# Substitutions in a nanobody designed against an Acetobacteraceae toxin

The starting design is a 112-residue nanobody with no reliably placed position on its target, a toxin from Acetobacteraceae. All structures and binding effects described here are computed, not measured.

Target sequence: MKQLVFSPAAKNDLLNIWDYGADNFGEDAADRYHDEIMDIMERVAAGVYQGRDASHIRAGYLKYNLRREVAFYRESDDRIEVIRILGGAMDHARHL

Starting design: EVQLVESGGGLVQAGGSLRLSCVASGIDIVFNRMAWYRQPPGNERDWVATIKFNKLRYADSVKGRFTVSRDNAKNTLYLQMNSLEPEDTATYYCWDRDHPIWGQGTLVTVSS

Predicted starting complex, target first:
């Protein structure tokens, strides 16, 4: 069973995602989306969901598409480490 | 697993200041939705302040006097209380929405 861990940059990405949602759609909607993101990433850590290979962007990385973002992560023996959660239209290679 | 430990309470004269701490373990407070509550003697717990990600909210009774902050390196939530009044006398608790547990609380007594 793998532990879900967020990098400092990914934590900041989550803060910014929530802030955007709260400002544009209200705090209840932002809370629901945050809960959805966390549920998805927990399912990835449990092996219920599988990400796609993202090695063409950064060697050894995996990715999972969220509603409006892409989560980039690494997988090791005991953990799923979320490195960034970036907007879908961003140049991901530049921001990783 | 998840633990919240409040400290920093004590006896202070009206007009004084205190800073309360809430040290968290088993969770990462950076993206948690947390709050401060207080329970005056013989009364129910009252909401004081909420921190959700980058947004802070305060009860009208404490606006301008109380400030919430956090120290990510110490996994600690703070409540800075200034211009204290006798009505602020209470046991203060931190609270985490995602793991709805209470700490033991820390007593603040404001003397006139």
């Amino acid at each position: 069973m793998k532990q879900l861990v967020f990098s400092p940059a990914a934590k900041n990405d989550l803060l910014n995602i929530w802030d955007y949602g709260a400002d544009n759609f209200g705090e209840d909607a932002a809370d629901r989306y945050h809960d959805e993101i966390m549920d998805i990433m927990e399912r990835v850590a449990a092996g219920v969901y599988q990400g796609r290979d993202a090695s063409h962007i950064r060697a050894g990385y995996l990715k999972y598409n969220l509603r409006r973002e892409v989560a980039f992560y690494r997988e090791s023996d005991d953990r799923i480490e979320v490195i960034r959660i970036l907007g879908g239209a961003m140049d991901h290679a530049r921001h990783l | 697993e998840v633990q919240l430990v409040e400290s920093g309470g004590g006896l202070v004269q009206a007009g004084g200041s205190l800073r309360l701490s809430c040290v968290a373990s088993g969770i990462d407070i950076v993206f948690n939705r947390m709050a401060w509550y207080r329970q005056p003697p013989g009364n129910e717990r009252d909401w004081v302040a909420t921190i959700k990600f980058n947004k802070l909210r305060y009860a009208d009774s404490v606006k301008g006097r109380f400030t919430v902050s956090r120290d990510n390196a110490k996994n600690t939530l703070y409540l800075q209380m200034n211009s204290l009044e006798p009505e602020d006398t209470a046991t203060y608790y931190c609270w985490d929405r995602d793991h709805p547990i209470w700490g033991q609380g820390t007593l603040v007594t404001v003397s006139s």

Numbering is sequential along each chain and follows no antibody scheme. Each mutant is compared with the working design, the best so far.

## 1. p.Lys52Ile/p.Arg97Lys

It would seem that p.Lys52Ile/p.Arg97Lys lowers predicted affinity. CDR2 loses a positive charge and CDR3 keeps one, but neither design docks reliably, so contacts offer no explanation. The starting design stays.

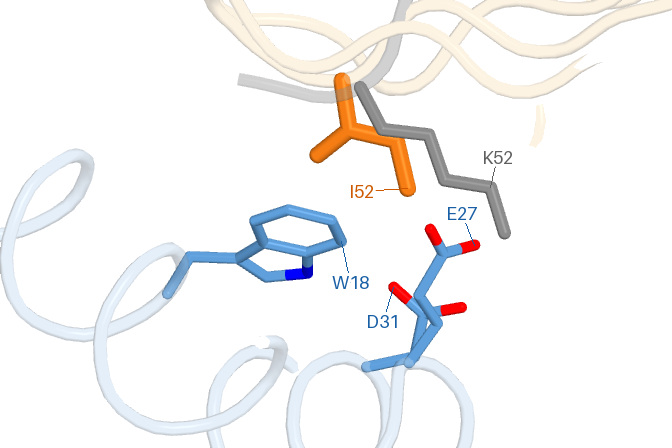
The p.Lys52Ile site near target Trp18, Glu27 and Asp31, with the old side chain gray, the new one orange and target residues blue. Throughout, dashed lines are the polar contacts of just the one model drawn; the text counts only contacts that most of the models share.

## 2. p.Phe53Val/p.Lys55Val

For the p.Phe53Val/p.Lys55Val variant, the modelled interface binds worse. Small, branched valines replace a ring and a charge in CDR2. Placement remains uncertain, leaving the cause unknown, and the pair is dropped.

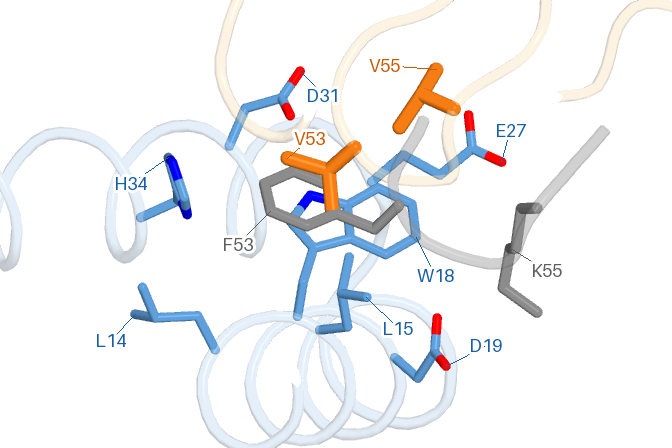
The p.Phe53Val/p.Lys55Val sites near target Leu15, Trp18, Asp19 and His34.

## 3. p.Asp28Glu/p.Lys55Arg

Were the binder to take on p.Asp28Glu/p.Lys55Arg, predicted binding would improve. A defined pose emerges on a helical face of the toxin. Glu28 in CDR1 forms a salt bridge with target Lys11. Arg55 lies against target Trp18, pairs with Asp19 and Asp23, and hydrogen-bonds to the Asp19 backbone. Both substitutions keep their charge and extend their reach, so either could be responsible. This becomes the working design.

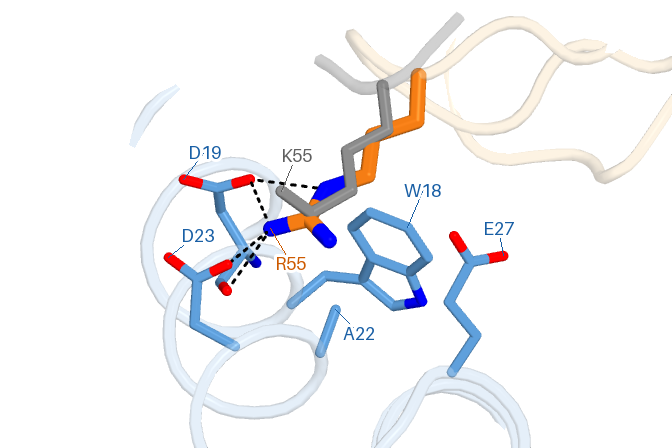
The p.Lys55Arg site near target Trp18, Asp19 and Asp23.

## 4. p.Arg97His

For the p.Arg97His variant, computed binding strength shrinks. Arg97 in CDR3 forms a salt bridge with target Asp35, which a shorter, mostly neutral histidine would probably not sustain. The pose becomes uncertain, and Arg97 is retained.

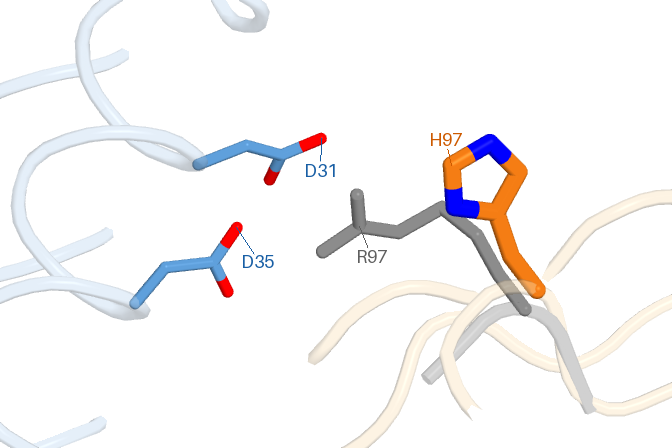
The p.Arg97His variant laid onto the earlier pose, near target Asp31 and Asp35.

## 5. p.Phe53Arg/p.Asn54Ser

With p.Phe53Arg/p.Asn54Ser, the binder is predicted to hold the target less firmly. Arg53 keeps the phenylalanine's contacts with target Leu15, Trp18 and His34 and adds a hydrogen bond to His34, but loses Leu14. Ser54 hydrogen-bonds to target Asp19, which Asn54 only grazes.

Elsewhere, binder Val30 and Phe31 gain target Leu15, Phe31 leaves target Phe6, and binder Lys52 pairs with target Glu27. Binder Arg33, however, loses its salt bridges to target Glu27 and Asp31. That loss, or placing a charge on a largely nonpolar patch, may outweigh the gains. The pair is dropped.

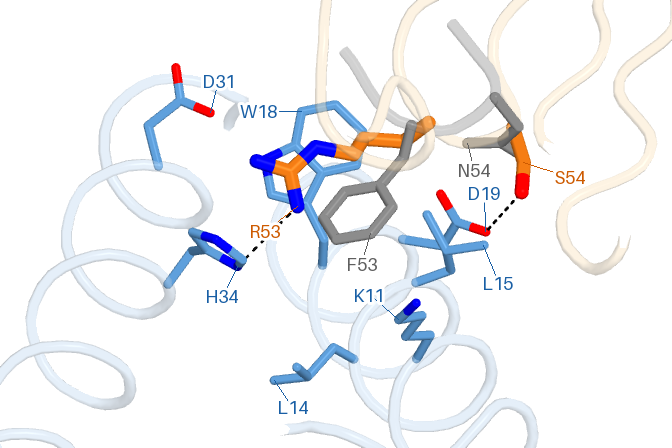
The p.Phe53Arg/p.Asn54Ser sites near target Leu15, Trp18, Asp19 and His34.

## 6. p.Arg97Ile

Predicted affinity after p.Arg97Ile stands below that of the working design. Isoleucine cannot replace the salt bridge to target Asp35, and no dependable pose remains. As with histidine, the missing charge may matter in this design, so Arg97 stays.

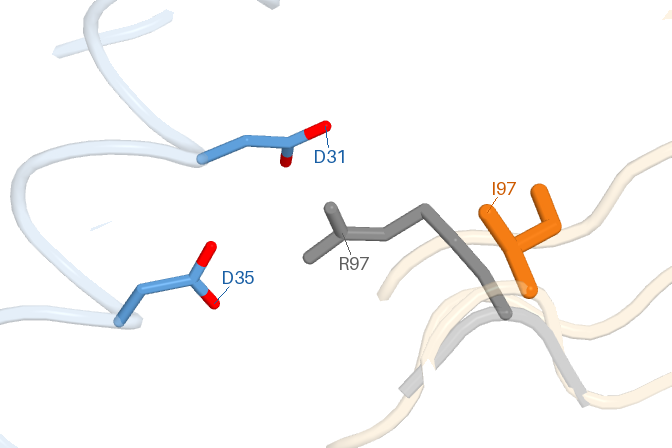
The p.Arg97Ile variant laid onto the earlier pose, near target Asp31 and Asp35.

## 7. p.Phe53Met

It would seem that p.Phe53Met raises predicted affinity. Met53 gives up target Leu14 but still nestles against Leu15, Trp18 and His34. Binder Val30 and Phe31 gain target Leu15, Phe31 leaves target Phe6, and binder Lys52 pairs with target Asp31. Binder Arg97 loses its bridge to target Asp35, while binder Asp98 is relieved of an unfavorable approach to that same acid.

A flexible, uncharged side chain plausibly lets the loops settle better, here without sacrificing the Arg33 salt bridges. Met53 joins the working design.

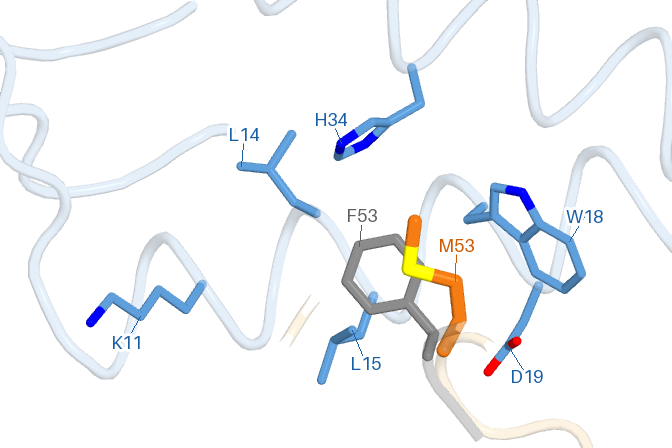
The p.Phe53Met site near target Leu14, Leu15, Trp18 and His34.

## 8. p.Phe31Ser

For the p.Phe31Ser variant, the modelled interface binds far worse. Phe31 in CDR1 rests against target Lys11, Leu14, Leu15 and His34. Small, polar serine cannot cover that surface, and the defined pose disappears, suggesting that the ring is an anchor. Phe31 is retained.

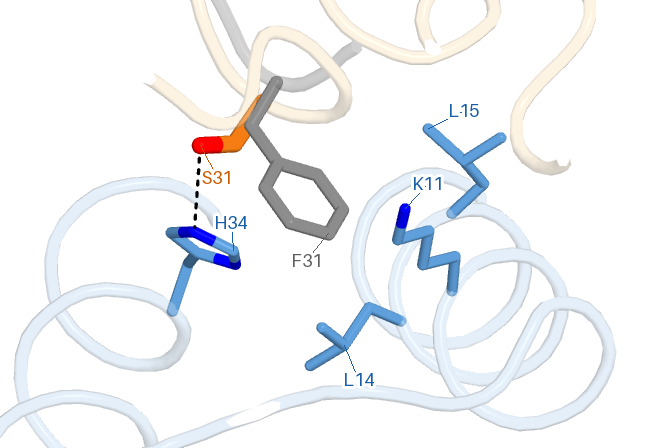
The p.Phe31Ser site near target Lys11, Leu14, Leu15 and His34.

## 9. p.Phe31Met/p.Arg57Tyr

Were the binder to take on p.Phe31Met/p.Arg57Tyr, a large loss of binding would be expected. Methionine is nonpolar but lacks the flat ring of Phe31, and tyrosine removes the salt bridge from Arg57 in CDR2 to target Glu27. The mutant has no reliable pose to separate these effects, and it is dropped.

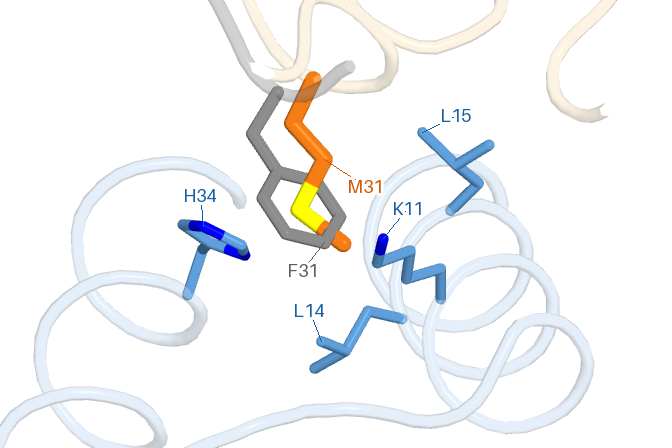
The p.Phe31Met site near target Lys11, Leu14, Leu15 and His34.

## 10. p.Val30Tyr/p.Lys52Arg

For the p.Val30Tyr/p.Lys52Arg variant, computed binding strength shrinks sharply. In the working design, Val30 touches target Leu15, while Lys52 lies along target Trp18 and pairs with Asp31. Charge is preserved, yet placement becomes uncertain. Either bulkier side chain might crowd the interface, and neither is kept.

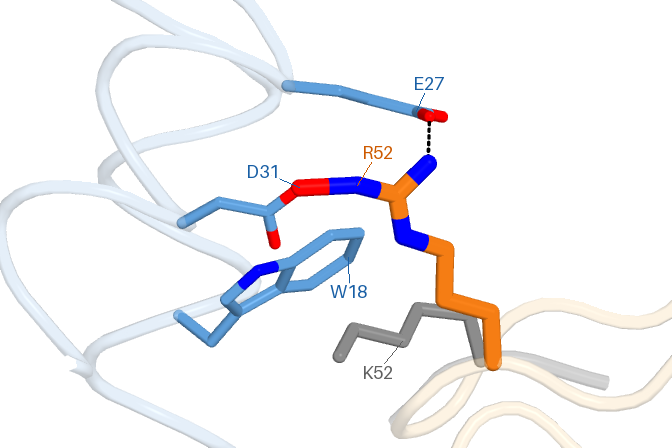
The p.Lys52Arg site near target Trp18, Glu27 and Asp31.

## 11. p.Arg55Tyr/p.Arg57Asn

With p.Arg55Tyr/p.Arg57Asn, the binder is predicted to hold the target more firmly. Arg55 touches target Trp18 and pairs with Asp23. Tyr55 spreads across target Trp18, Ala22 and Glu27 and hydrogen-bonds to the side chain and backbone of Asp23. Asn57 gives up the bridge to target Glu27 and makes no lasting contact, while the backbone of binder Asn54 gains a hydrogen bond to target Asp19.

A ring tipped with a hydroxyl seems well suited to this mixed surface, although its effect is not isolated. Both substitutions enter the working design.

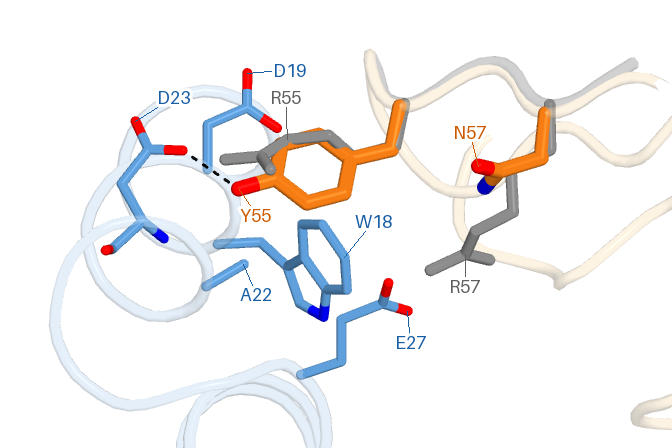
The p.Arg55Tyr/p.Arg57Asn sites near target Trp18, Ala22, Asp23 and Glu27.

## 12. p.Phe31Tyr/p.Tyr55Gln

Predicted affinity after p.Phe31Tyr/p.Tyr55Gln stands below that of the working design. Tyr31 keeps target Leu14, Leu15 and His34 but loses Lys11. Gln55 keeps target Trp18 and a hydrogen bond to Asp23, but loses Ala22, Glu27 and the backbone bond. Binder Asn54 gains contact with target Leu15 and a hydrogen bond to Asn16, apparently too little to compensate. The pair is dropped.

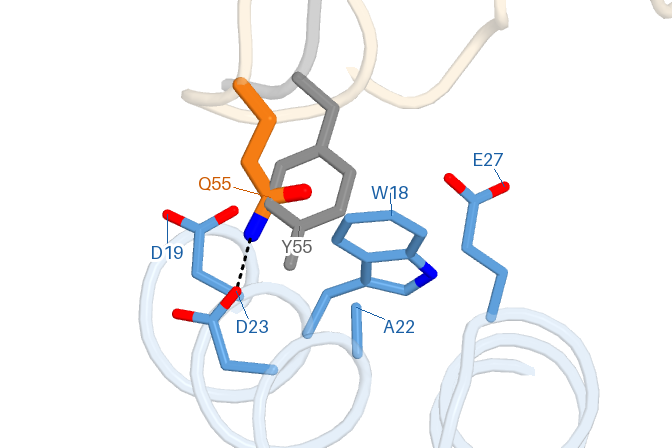
The p.Tyr55Gln site near target Trp18, Ala22, Asp23 and Glu27.

## 13. p.Arg33Ser/p.Lys52Gln

It would seem that p.Arg33Ser/p.Lys52Gln leaves predicted affinity much lower. Arg33 in CDR1 bridges target Glu27 and Asp31, and Lys52 also pairs with Asp31. Neutral replacements leave these acids without those partners, which may explain why no clear pose survives. Both basic residues are retained.

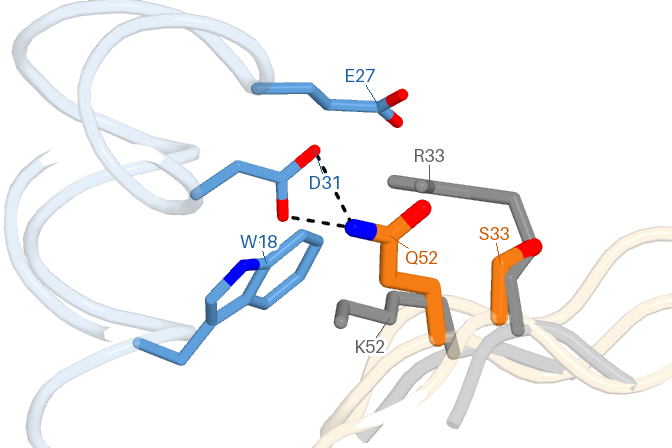
The p.Arg33Ser/p.Lys52Gln sites near target Trp18, Glu27 and Asp31.

## 14. p.Lys52Asn

For the p.Lys52Asn variant, the modelled interface binds far worse. This substitution alone is enough to unsettle the pose. Asparagine lacks both the long chain that lies against target Trp18 and the charge that meets Asp31, and either may be needed. Lys52 stays.

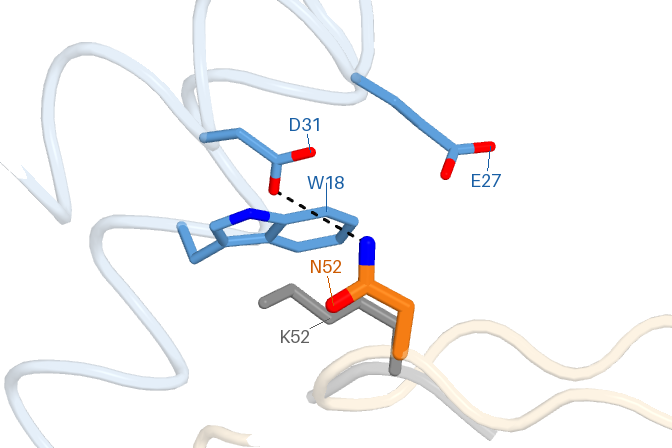
The p.Lys52Asn site near target Trp18, Glu27 and Asp31.

## 15. p.Val30Thr/p.Tyr55Leu

Were the binder to take on p.Val30Thr/p.Tyr55Leu, predicted binding would fall steeply. Thr30, like valine, only brushes target Lys11 and Leu15. Leu55 keeps target Trp18 but loses Ala22, Glu27 and the hydrogen bonds to Asp23. The contacts point to position 55 as the likelier cause, and the pair is dropped.

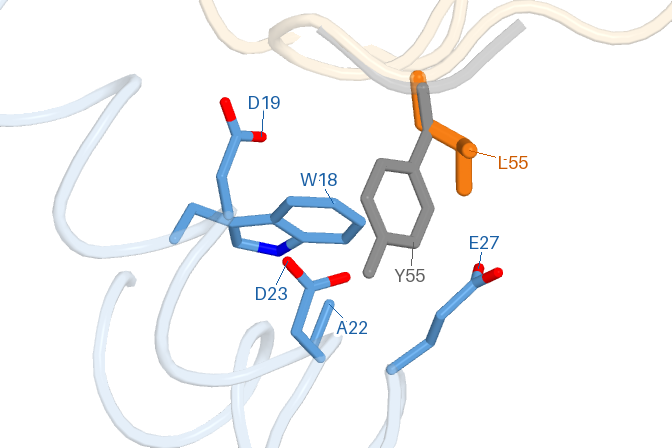
The p.Tyr55Leu site near target Trp18, Ala22, Asp23 and Glu27.

## 16. p.Phe31Pro/p.Arg33Tyr

For the p.Phe31Pro/p.Arg33Tyr variant, computed binding strength shrinks greatly. Proline removes the ring from the patch around target Leu14 and Leu15 and may distort CDR1, while tyrosine cannot form salt bridges with target Glu27 and Asp31. Docking becomes unreliable, and neither substitution is kept.

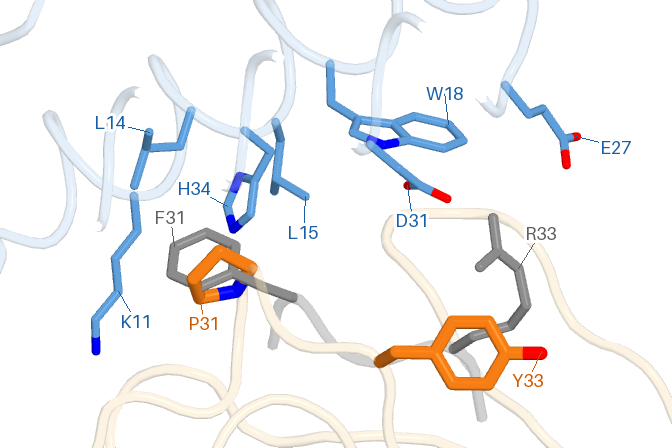
The p.Phe31Pro/p.Arg33Tyr sites near target Leu14, Leu15, Glu27 and Asp31.

## 17. p.Glu28Gln/p.Tyr55Leu

With p.Glu28Gln/p.Tyr55Leu, the binder is predicted to hold the target much less firmly. The salt bridge from position 28 to target Lys11 becomes a hydrogen bond. Leu55 touches target Trp18 and Glu27 but loses Ala22 and Asp23. Binder Val30 gains target Lys11, but Arg33 loses its salt bridges and Lys52 leaves target Trp18. The disruption thus appears to spread beyond the substituted sites, and the pair is dropped.

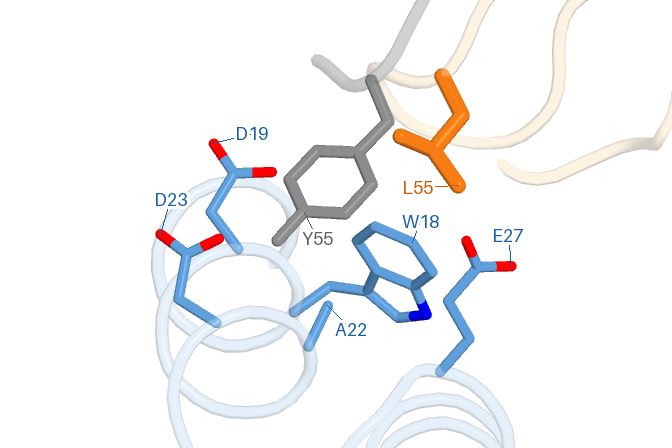
The p.Tyr55Leu site near target Trp18, Asp23 and Glu27.

## 18. p.Val30Ala/p.Lys52Ala

Predicted affinity after p.Val30Ala/p.Lys52Ala stands far below that of the working design, and the pose is again uncertain. Val30 has only glancing contacts, so losing the hold of Lys52 on target Trp18 and Asp31 is the likelier cause, consistent with p.Lys52Asn. The working design stays.

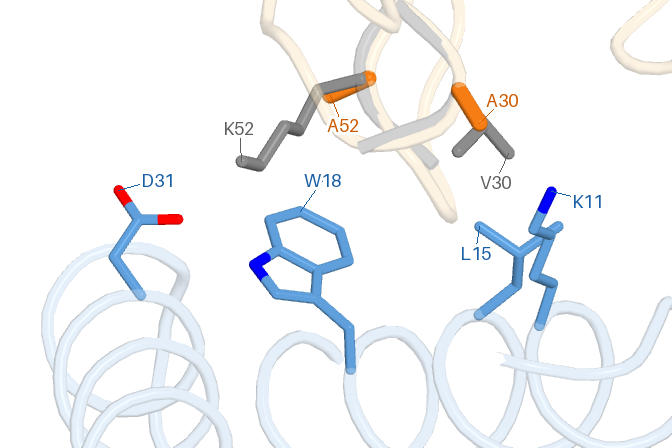
The p.Val30Ala/p.Lys52Ala variant laid onto the earlier pose, near target Lys11, Leu15, Trp18 and Asp31.

## The final design and what the target favors

The best design is mutant 11, which carries p.Asp28Glu/p.Phe53Met/p.Lys55Tyr/p.Arg57Asn relative to the start. It has a confidently modelled interface and far better predicted binding.

Final design: EVQLVESGGGLVQAGGSLRLSCVASGIEIVFNRMAWYRQPPGNERDWVATIKMNYLNYADSVKGRFTVSRDNAKNTLYLQMNSLEPEDTATYYCWDRDHPIWGQGTLVTVSS

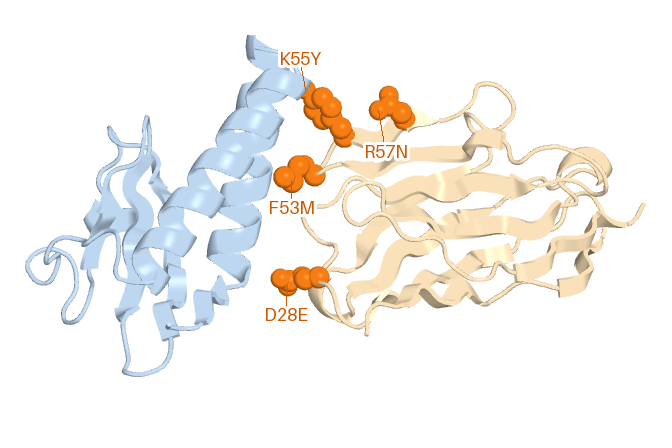
The final complex, with the target pale blue, the binder pale orange and side chains that differ from the start as orange spheres.

The predictions favor a binder that uses CDR1 and CDR2 to cover a nonpolar helical patch and pair with the charges around it. Target Leu14, Leu15, Trp18 and His34 suit phenylalanine at binder position 31 and flexible methionine at 53. The acidic target residues Glu27 and Asp31 suit binder Arg33 and Lys52, and target Lys11 suits Glu28. Binder Asn54 hydrogen-bonds to target Asp19, while Tyr55 combines broad packing with hydrogen bonds to target Asp23. Salt bridges from binder positions 57 and 97 are absent from the final interface.

The predictions disfavor removing the ring at 31 or replacing Lys52, each supported by a single substitution. Paired substitutions also argue, less directly, against neutralizing Arg33, putting a charge at 53, or exchanging Tyr55 for a side chain without its ring and hydroxyl.